# Fitting a nanobody to a strand surface on oocyte-secreted protein 1

The chemical problem at this site is that exposed aromatic rings, charged side chains and backbone hydrogen-bonding groups all sit close together on a few beta strands. A binder has to cover the greasy parts without leaving buried polar groups unpaired. The target is the putative oocyte-secreted protein 1 homolog from Eutheria, and the binder is a 125-residue nanobody.

Target sequence: MKTILGFKGLFYLHSLIWTCAGDWSAIQVHCTQFWFFARIKPTIFYNLYVNPDEVFLGDGCHVTHVLPNVYYEFFYHPHDCGIVTQPLQEVLLLKTKIRYISRDSTVRSEMPLSCVVHKQKCQ

Starting nanobody: QVQLQESGGGLVQAGGSLRLSCTTSGFTSSIYHMSWFRQAPGEEREFVGAIFVKVGLTDYADSVKGRFTISRDNAKNTFYLQMNSLKTEDTAVYYCAAESGRYFDLTDPESYDYWGQGTQVTVSS

The two are predicted to dock like this:
């Protein structure tokens, strides 16, 4: 994530903390009031190539489908995985995270996710 | 419960195009992924591509990427495999397959609950 300060030094610091270096092109998120879907590439975390058993949705939900070496999918109900639902006017905001927990070490990383459920399909 | 039927196979010259259809019937609302596989004589079934039915996201094996496209009819009961720039190596029996909420490797034929009978595609030089 880049701050309004926009300075490379600040961006680099966020990369070291994992909050600003997430590869946003490595993730797709879709949702409705009945399901939550995320698809990630194995390269989603900077300097890591994650395996399917090392990455989780929310509070511990496993990858549901894999296309080997291409992507991992999470497909769950919005009330699963500790996904937080926040009603806002005409939309529902779903908030969660992708968590990395390495097999051989205590390395851990997170990437926050959100998805807006619209009732504006007719608009 | 779910039934799949492929059609559209045939003989085509290299460089040509062909569109396969996979018609679904039965309790189709439970399908999450629909995939195409192919099997040449003496070989194991090979993953060609998949579509996540609810969102329409597609992906393809490297060998067909850029040449093949999976799409869905507005009737929602028919899926297509558009095959362009065909090569003799594409000669195979093509199968459509569907899975319904099982958590598997999408390239593994054992991940799929339902299969069509297959349709032959022959690419001549």
């Amino acid at each position: 994530m880049k701050t309004i300060l926009g300075f490379k030094g600040l961006f680099y610091l966020h990369s070291l903390i994992w909050t600003c270096a997430g590869d946003w092109s490595a993730i797709q998120v879709h949702c409705t009031q009945f399901w939550f879907f995320a698809r990630i590439k194995p390269t989603i975390f900077y300097n890591l190539y994650v395996n399917p058993d090392e990455v989780f949705l929310g509070d511990g939900c496993h990858v549901t489908h894999v296309l080997p070496n291409v992507y991992y999918e999470f497909f769950y109900h919005p009330h699963d995985c500790g996904i937080v639902t926040q009603p806002l006017q005409e939309v529902l905001l779903l908030k969660t995270k992708i968590r990395y927990i390495s097999r051989d070490s205590t390395v851990r990383s997170e990437m926050p996710l959100s998805c807006v459920v619209h009732k504006q399909k007719c608009q | 419960q779910v039934q799949l039927q492929e059609s559209g196979g045939g003989l085509v010259q290299a460089g040509g195009s062909l569109r396969l259809s996979c018609t679904t019937s039965g309790f189709t609302s439970s399908i999450y992924h629909m995939s195409w596989f192919r099997q040449a004589p003496g070989e194991e079934r090979e993953f060609v591509g998949a579509i996540f039915v609810k969102v329409g996201l597609t992906d393809y094996a490297d060998s067909v990427k850029g040449r093949f496209t999976i799409s869905r009819d507005n009737a929602k009961n028919t899926f297509y495999l558009q095959m362009n720039s065909l090569k003799t190596e594409d000669t195979a029996v093509y199968y459509c397959a569907a899975e319904s909420g099982r958590y598997f490797d999408l390239t593994d034929p054992e991940s799929y609950d339902y299969w069509g009978q297959g349709t032959q595609v022959t690419v001549s030089s």

All structures and binding outcomes here are computed predictions, not measurements. Numbering runs sequentially along each chain and follows no antibody scheme. Each trial modifies the parent sequence, meaning the best design so far.

## CDR3 along the target strand, and the neighboring loops

Trial 1 changes aspartate 105 to tyrosine in CDR3, where the aspartate rests against target Pro68. It seems from the prediction that this variant binds far less strongly than the parent sequence. No reliable bound arrangement emerges, so I can only guess that the loop, as it stands, accommodates a ring poorly.

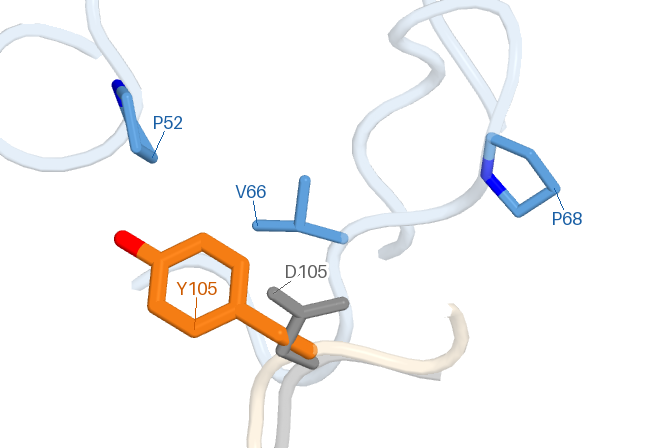
Aspartate 105 to tyrosine near target Pro52, Val66 and Pro68, with the old side chain gray, the new one orange and target residues blue. Dashes in these pictures mark polar contacts in a single prediction; the text counts only contacts that most of the models share.

Trial 2 combines histidine 33 to serine, valine 55 to serine and leucine 106 to isoleucine. In CDR1, His33 touches target His65 and hydrogen-bonds to Glu73, while Val55 in CDR2 meets target His30 and Trp35. Leu106 lies against target His65, Val66, Leu67 and Tyr71, pairing its backbone with Val66. Looking at these changes, the predicted verdict is strongly unfavorable. The binder has no convincing placement. The small serines may give up useful packing, but no single change can be blamed.

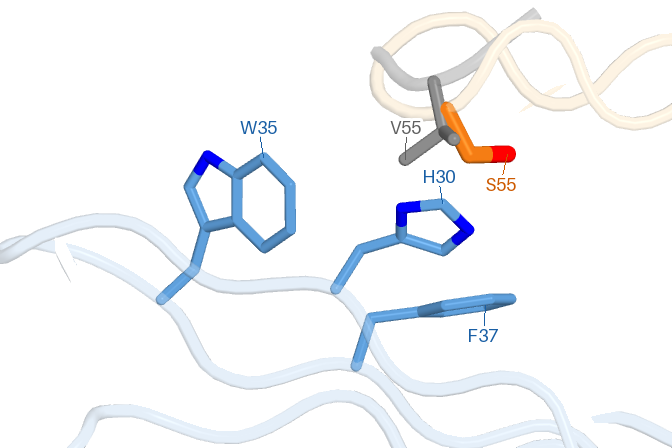
Valine 55 to serine, overlaid on the earlier pose, near target His30, Trp35 and Phe37.

Trial 3 changes aspartate 105 to phenylalanine, again beside target Pro68. If this change were made, modeled binding would probably be severely compromised. The complex is uncertain, but the match with tyrosine suggests that the hydroxyl is not the difficulty in this parent.

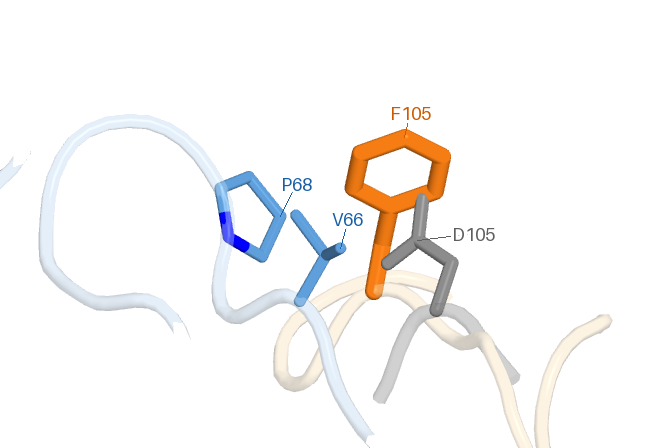
Aspartate 105 to phenylalanine beside target Val66 and Pro68.

Trial 4 changes phenylalanine 52 to tyrosine in CDR2, where the ring sits against target Phe37 and Phe75. As long as this change is included, the binder is expected to fall far short of the parent sequence. There is no dependable structure to inspect, though the added hydroxyl may not fit against this aromatic patch.

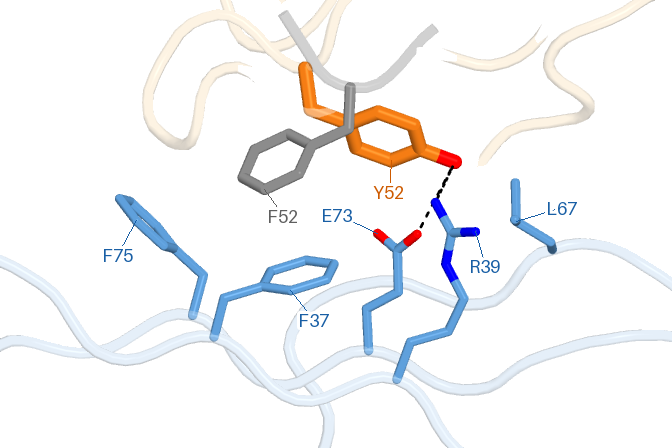
Phenylalanine 52 to tyrosine among target Phe37, Arg39, Glu73 and Phe75.

Trial 5 changes tyrosine 103 to valine, replacing a CDR3 ring that leans on target Thr64. The variant's affinity is estimated to be higher than that of the parent sequence, so Val103 is kept. Valine only grazes target Thr64 and His65, and those contacts don't explain the gain. Its beta-branched shape may favor an extended backbone.

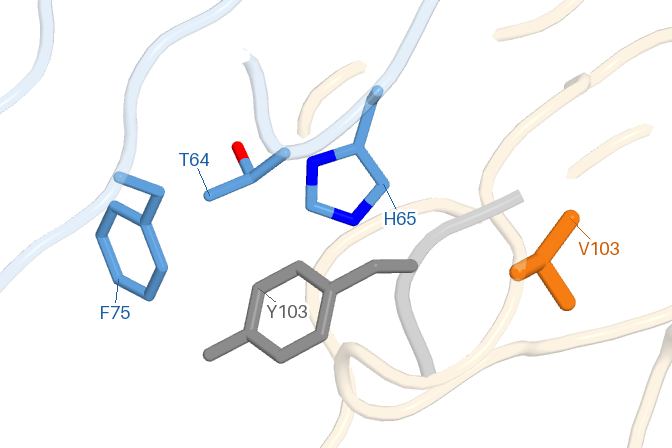
Tyrosine 103 to valine near target Thr64, His65 and Phe75.

Trial 6 changes histidine 33 to tyrosine, at the position touching target His65 and bonding to Glu73. The variant seems, in the model, to bind much more weakly than the parent sequence. It finds no clear docking position, perhaps because the longer ring fits poorly among its present neighbors.

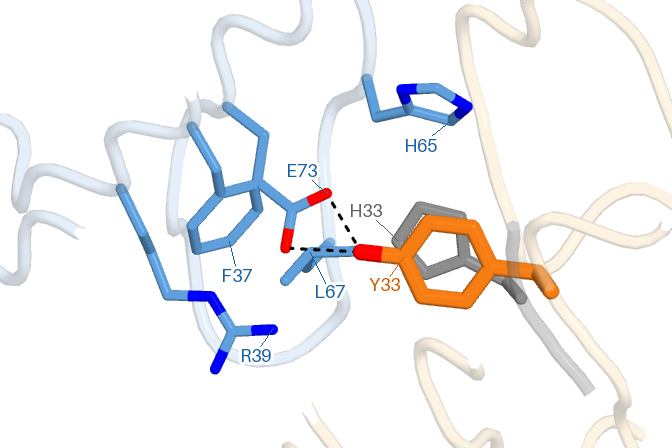
Histidine 33 to tyrosine near target Arg39, His65 and Glu73.

Trial 7 combines histidine 33 to asparagine, leucine 57 to tyrosine and aspartate 105 to methionine. His33 engages target His65 and Glu73, Leu57 in CDR2 covers target Gln28, Phe37 and Arg39, and Asp105 now touches target Val66 and Pro68. For this combination, the computed verdict is strongly unfavorable. Without a trustworthy complex, the contributions cannot be separated.

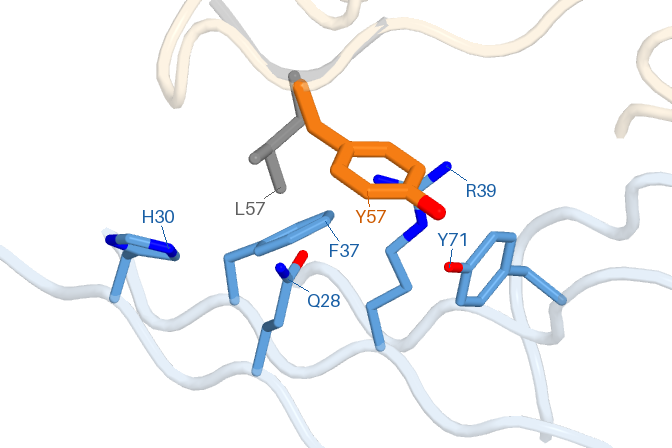
Leucine 57 to tyrosine, overlaid on the earlier pose, near target Gln28, Phe37 and Arg39.

## The target segment from Thr64 to Pro68

Trial 8 changes phenylalanine 104 to glycine. This CDR3 residue contacts target Val63, Thr64 and Val66 and shares a backbone hydrogen bond with Val66. If the change were made, binding would be expected to improve, and Gly104 joins the parent sequence.

Glycine keeps the bond to target Val66 and adds one to the backbone of Thr64. Nearby, the binder's Arg102 gains a backbone hydrogen bond to target His65, and its Val103 settles against target Thr64. My reading is that losing the ring lets the main chain pair more closely with the target strand.

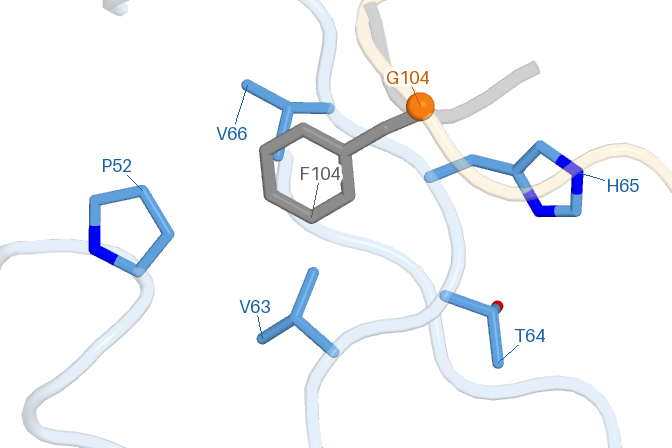
Phenylalanine 104 to glycine along target Val63, Thr64, His65 and Val66.

Trial 9 combines tyrosine 32 to glutamate, phenylalanine 52 to methionine and leucine 106 to isoleucine. Tyr32 in CDR1 touches target Phe75, Phe52 touches target Phe37 and Phe75, and Leu106 meets target His65 and Val66, with a backbone bond to the latter. With these included, the binder is predicted to underperform the parent sequence badly.

Glu32 and Met52 keep the same partners. Ile106 retains the backbone bond while packing against target His65 and Leu67, and binder Val55 gains target Phe37. The contacts alone don't explain the loss, although a carboxylate and a flexible chain may be poor substitutes for rings on an aromatic surface.

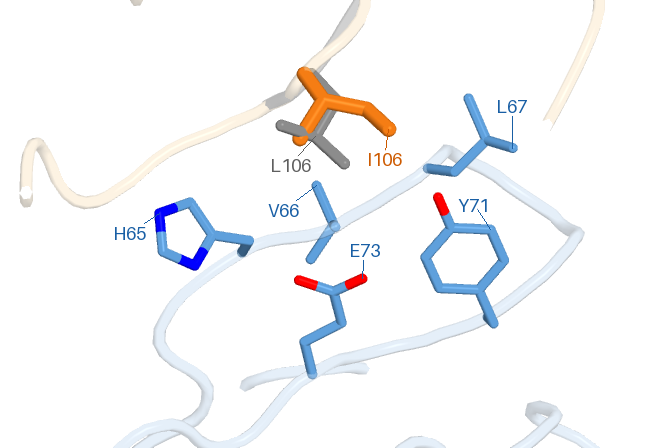
Leucine 106 to isoleucine beside target His65, Val66 and Leu67.

Trial 10 pairs tyrosine 32 to phenylalanine, against target Phe75, with leucine 106 to tyrosine, against target His65 and Val66. Affinity is estimated to be far below that of the parent sequence. The model cannot place the binder reliably. Extra bulk at 106 could disturb the backbone pairing, but the lost hydroxyl at 32 might also matter.

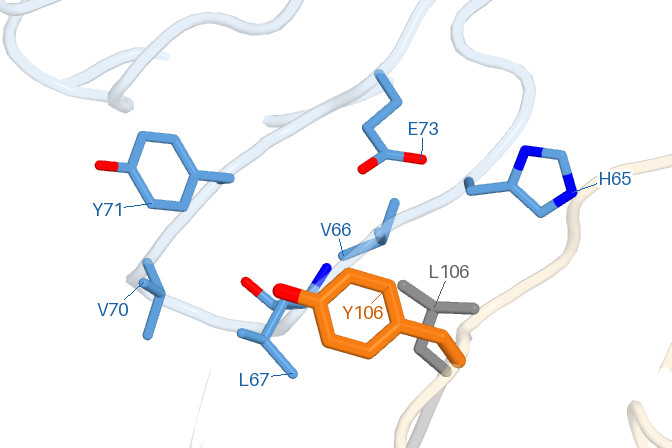
Leucine 106 to tyrosine, overlaid on the earlier pose, near target His65, Val66, Leu67 and Tyr71.

Trial 11 pairs glutamate 99 to leucine with aspartate 105 to tyrosine, both in CDR3. Glu99 hydrogen-bonds to target His65, and Asp105 touches target Pro68. It seems from the calculation that this variant binds more strongly than the parent sequence, and both changes carry forward.

Leu99 packs against target His65, and Tyr105 covers target Val66 and Pro68. Target His65 also gains contact with binder Tyr32 and a backbone hydrogen bond from Gly101, while binder Leu106 shifts from target His65 to Leu67. Since Tyr105 fares badly in the starting design, its effect probably depends on Leu99, Val103 or Gly104. It may be helpful here or merely tolerated.

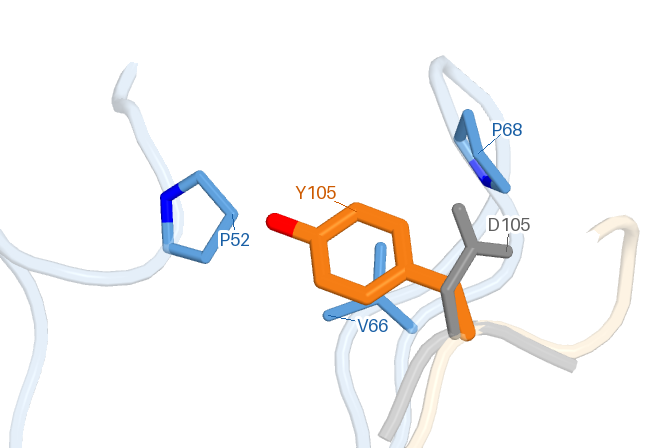
Aspartate 105 to tyrosine near target Pro52, Val66 and Pro68.

## Around target Glu73, the aromatic patch and the adjoining strand

Trial 12 makes the change histidine 33 to tyrosine in the current parent, where the histidine still touches target His65 and bonds to Glu73. Looking at this change, the predicted verdict is unfavorable. Tyrosine reproduces both interactions, so the contacts don't account for the drop. It may add bulk without gaining a partner.

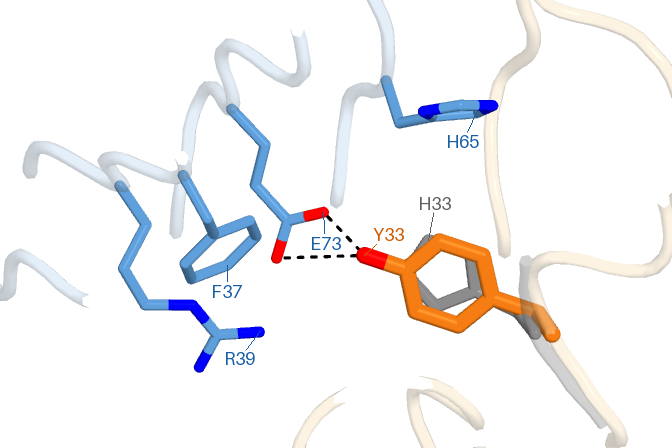
Histidine 33 to tyrosine among target Phe37, Arg39, His65 and Glu73.

Trial 13 combines histidine 33 to tyrosine, phenylalanine 52 to histidine and lysine 54 to serine. His33 meets target His65 and Glu73, Phe52 meets target Phe37 and Phe75, and Lys54 in CDR2 lies across target Trp35 and Phe75. If these changes were made, modeled binding would probably be improved, so all three enter the parent sequence.

Tyr33 now hydrogen-bonds to target Arg39 as well as Glu73, and packs against His65 and Glu73. His52 and Ser54 keep their predecessors' partners. Binder Val55 gains target Phe37, while binder Leu57 and Asp59 lose target Gln28 and Tyr71, respectively. Tyr33 alone is a setback, so at least one CDR2 change matters. Plausibly the smaller, more polar ring at 52 makes room for the tyrosine.

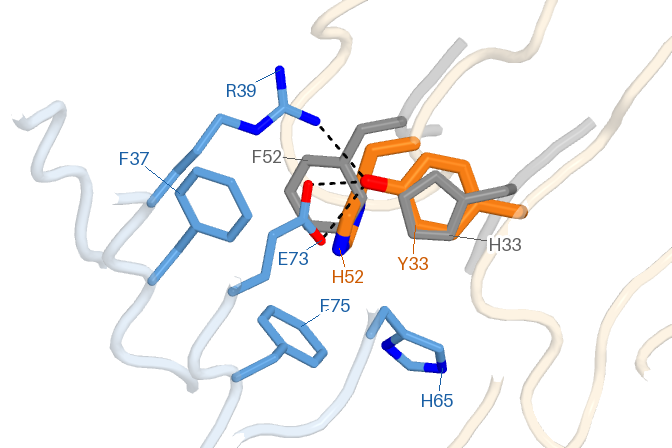
Histidine 33 to tyrosine and phenylalanine 52 to histidine near target Phe37, Arg39, His65, Glu73 and Phe75.

Trial 14 changes glycine 104 to tryptophan, where the binder's backbone pairs with target Thr64 and Val66. As long as tryptophan is present, the binder is expected to trail the parent sequence by a wide margin. The indole-bearing residue reaches target Pro52, Asp53 and Val66 and keeps the Val66 bond, but the Thr64 bond disappears. Farther away, binder Ser54 and Val55 lose target Trp35 and His30, respectively, as other contacts rearrange. As with phenylalanine, bulk here appears to obstruct close backbone pairing.

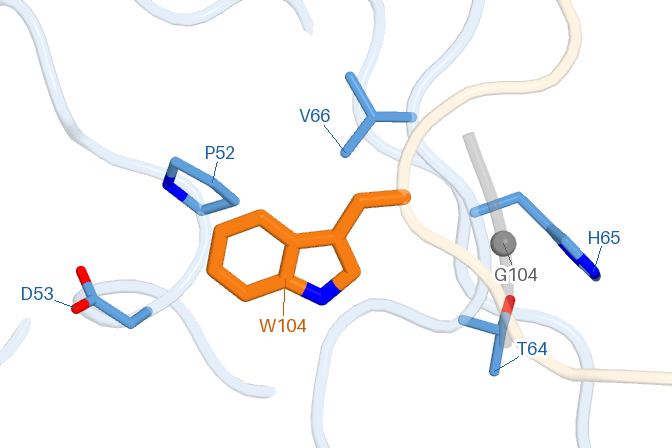
Glycine 104 to tryptophan near target Pro52, Asp53, Thr64 and Val66.

Trial 15 changes histidine 52 to tyrosine, against target Phe37 and Phe75. The variant's estimated affinity is far lower than that of the parent sequence. No credible complex results. Tyrosine fares badly in place of both phenylalanine and histidine, which suggests limited room for its length.

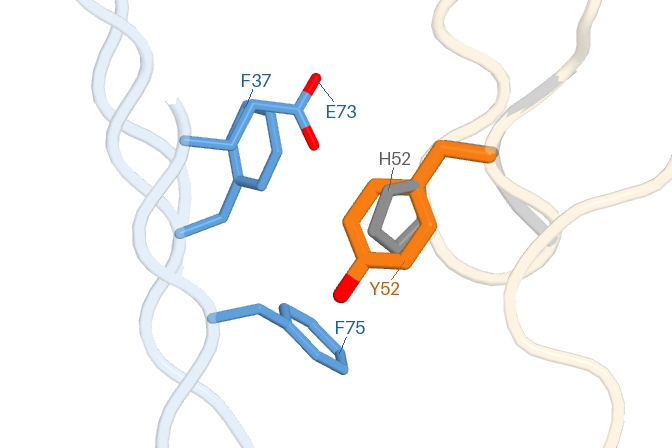
Histidine 52 to tyrosine, overlaid on the earlier pose, near target Phe37, Glu73 and Phe75.

Trial 16 changes tyrosine 33 to leucine, replacing the residue that bonds to target Arg39 and Glu73 and touches His65. This variant seems, by prediction, to bind less strongly than the parent sequence. Leucine makes no lasting target contact. Binder Tyr32 and His52 pick up bonds to target Glu73, but binder His52 and Ser54 leave target Phe75, and framework Phe47 leaves target Leu67. Position 33 probably needs both reach and a polar group.

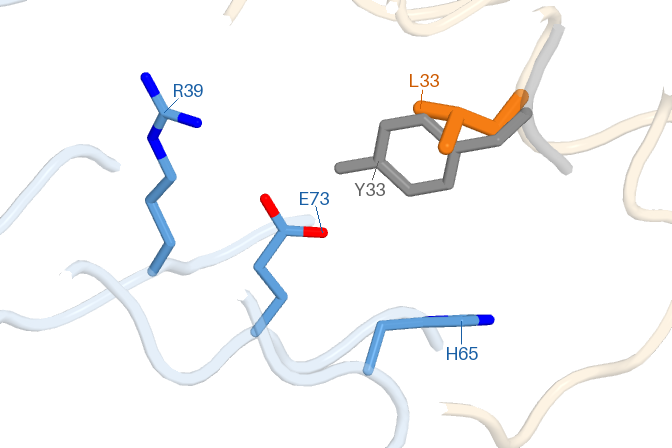
Tyrosine 33 to leucine near target Arg39, His65 and Glu73.

Trial 17 changes leucine 99 to aspartate, where leucine rests on target His65. For this change, the computed verdict is unfavorable. Aspartate hydrogen-bonds to that histidine, which loses its backbone bond from binder Gly101. New packing of binder Arg102 on target Tyr76 and binder Leu106 on target His65 evidently doesn't compensate. Glutamate at 99 also lacks the Gly101 bond, so an acid may compete with the backbone for the histidine.

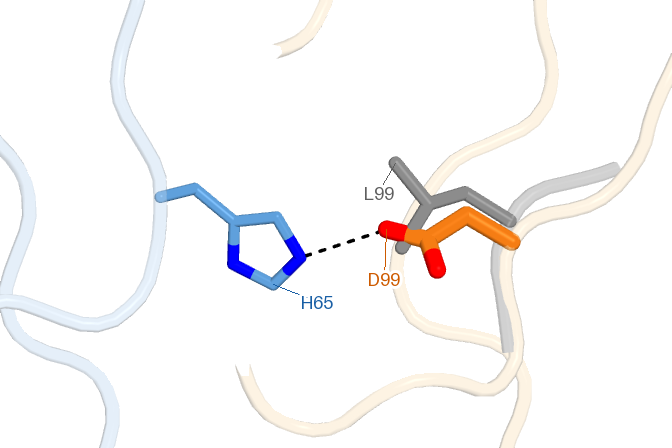
Leucine 99 to aspartate beside target His65.

## The whole interface

The best design comes from trial 13 and is predicted to bind far better than the start, with a confidently modeled interface. Its new residues are Tyr33, His52, Ser54, Leu99, Val103, Gly104 and Tyr105.

Final nanobody: QVQLQESGGGLVQAGGSLRLSCTTSGFTSSIYYMSWFRQAPGEEREFVGAIHVSVGLTDYADSVKGRFTISRDNAKNTFYLQMNSLKTEDTAVYYCAALSGRVGYLTDPESYDYWGQGTQVTVSS

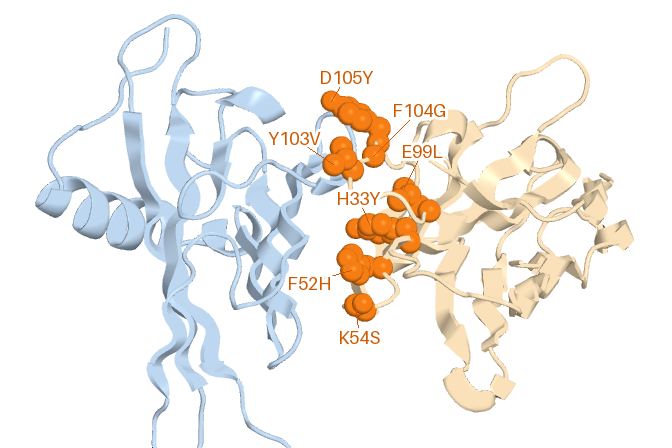
The final complex, with the target pale blue, the binder pale orange and side chains that differ from the start as orange spheres.

The predictions favor a CDR3 whose backbone lies close along target Thr64 to Val66. On the binder, that means glycine at 104, valine over tyrosine at 103, and backbone bonds from Gly101 and Leu106. Leucine at 99 suits target His65 better than aspartate does. Binder Tyr105 covers target Val66 and Pro68, but is supported only in the remodeled loop.

On the neighboring strands, the predictions favor a compact ring at binder position 52 against target Phe37 and Phe75, with binder Tyr32, Ser54, Val55 and Leu57 covering the rest of the aromatic patch. Position 33 does best with a hydrogen-bonding ring directed at target Glu73, and tyrosine is preferred only alongside the CDR2 changes. Binder Asp59 forms a salt bridge with target Arg39, although it also sits near the like charge of Glu73.

The modeled liabilities in the binder are bulk at 104, tyrosine at 52, leucine at 33 and an acid at 99. Positions 33 and 105 are best judged together with their neighbors, because the same side chain appears in both weaker and stronger predicted binders.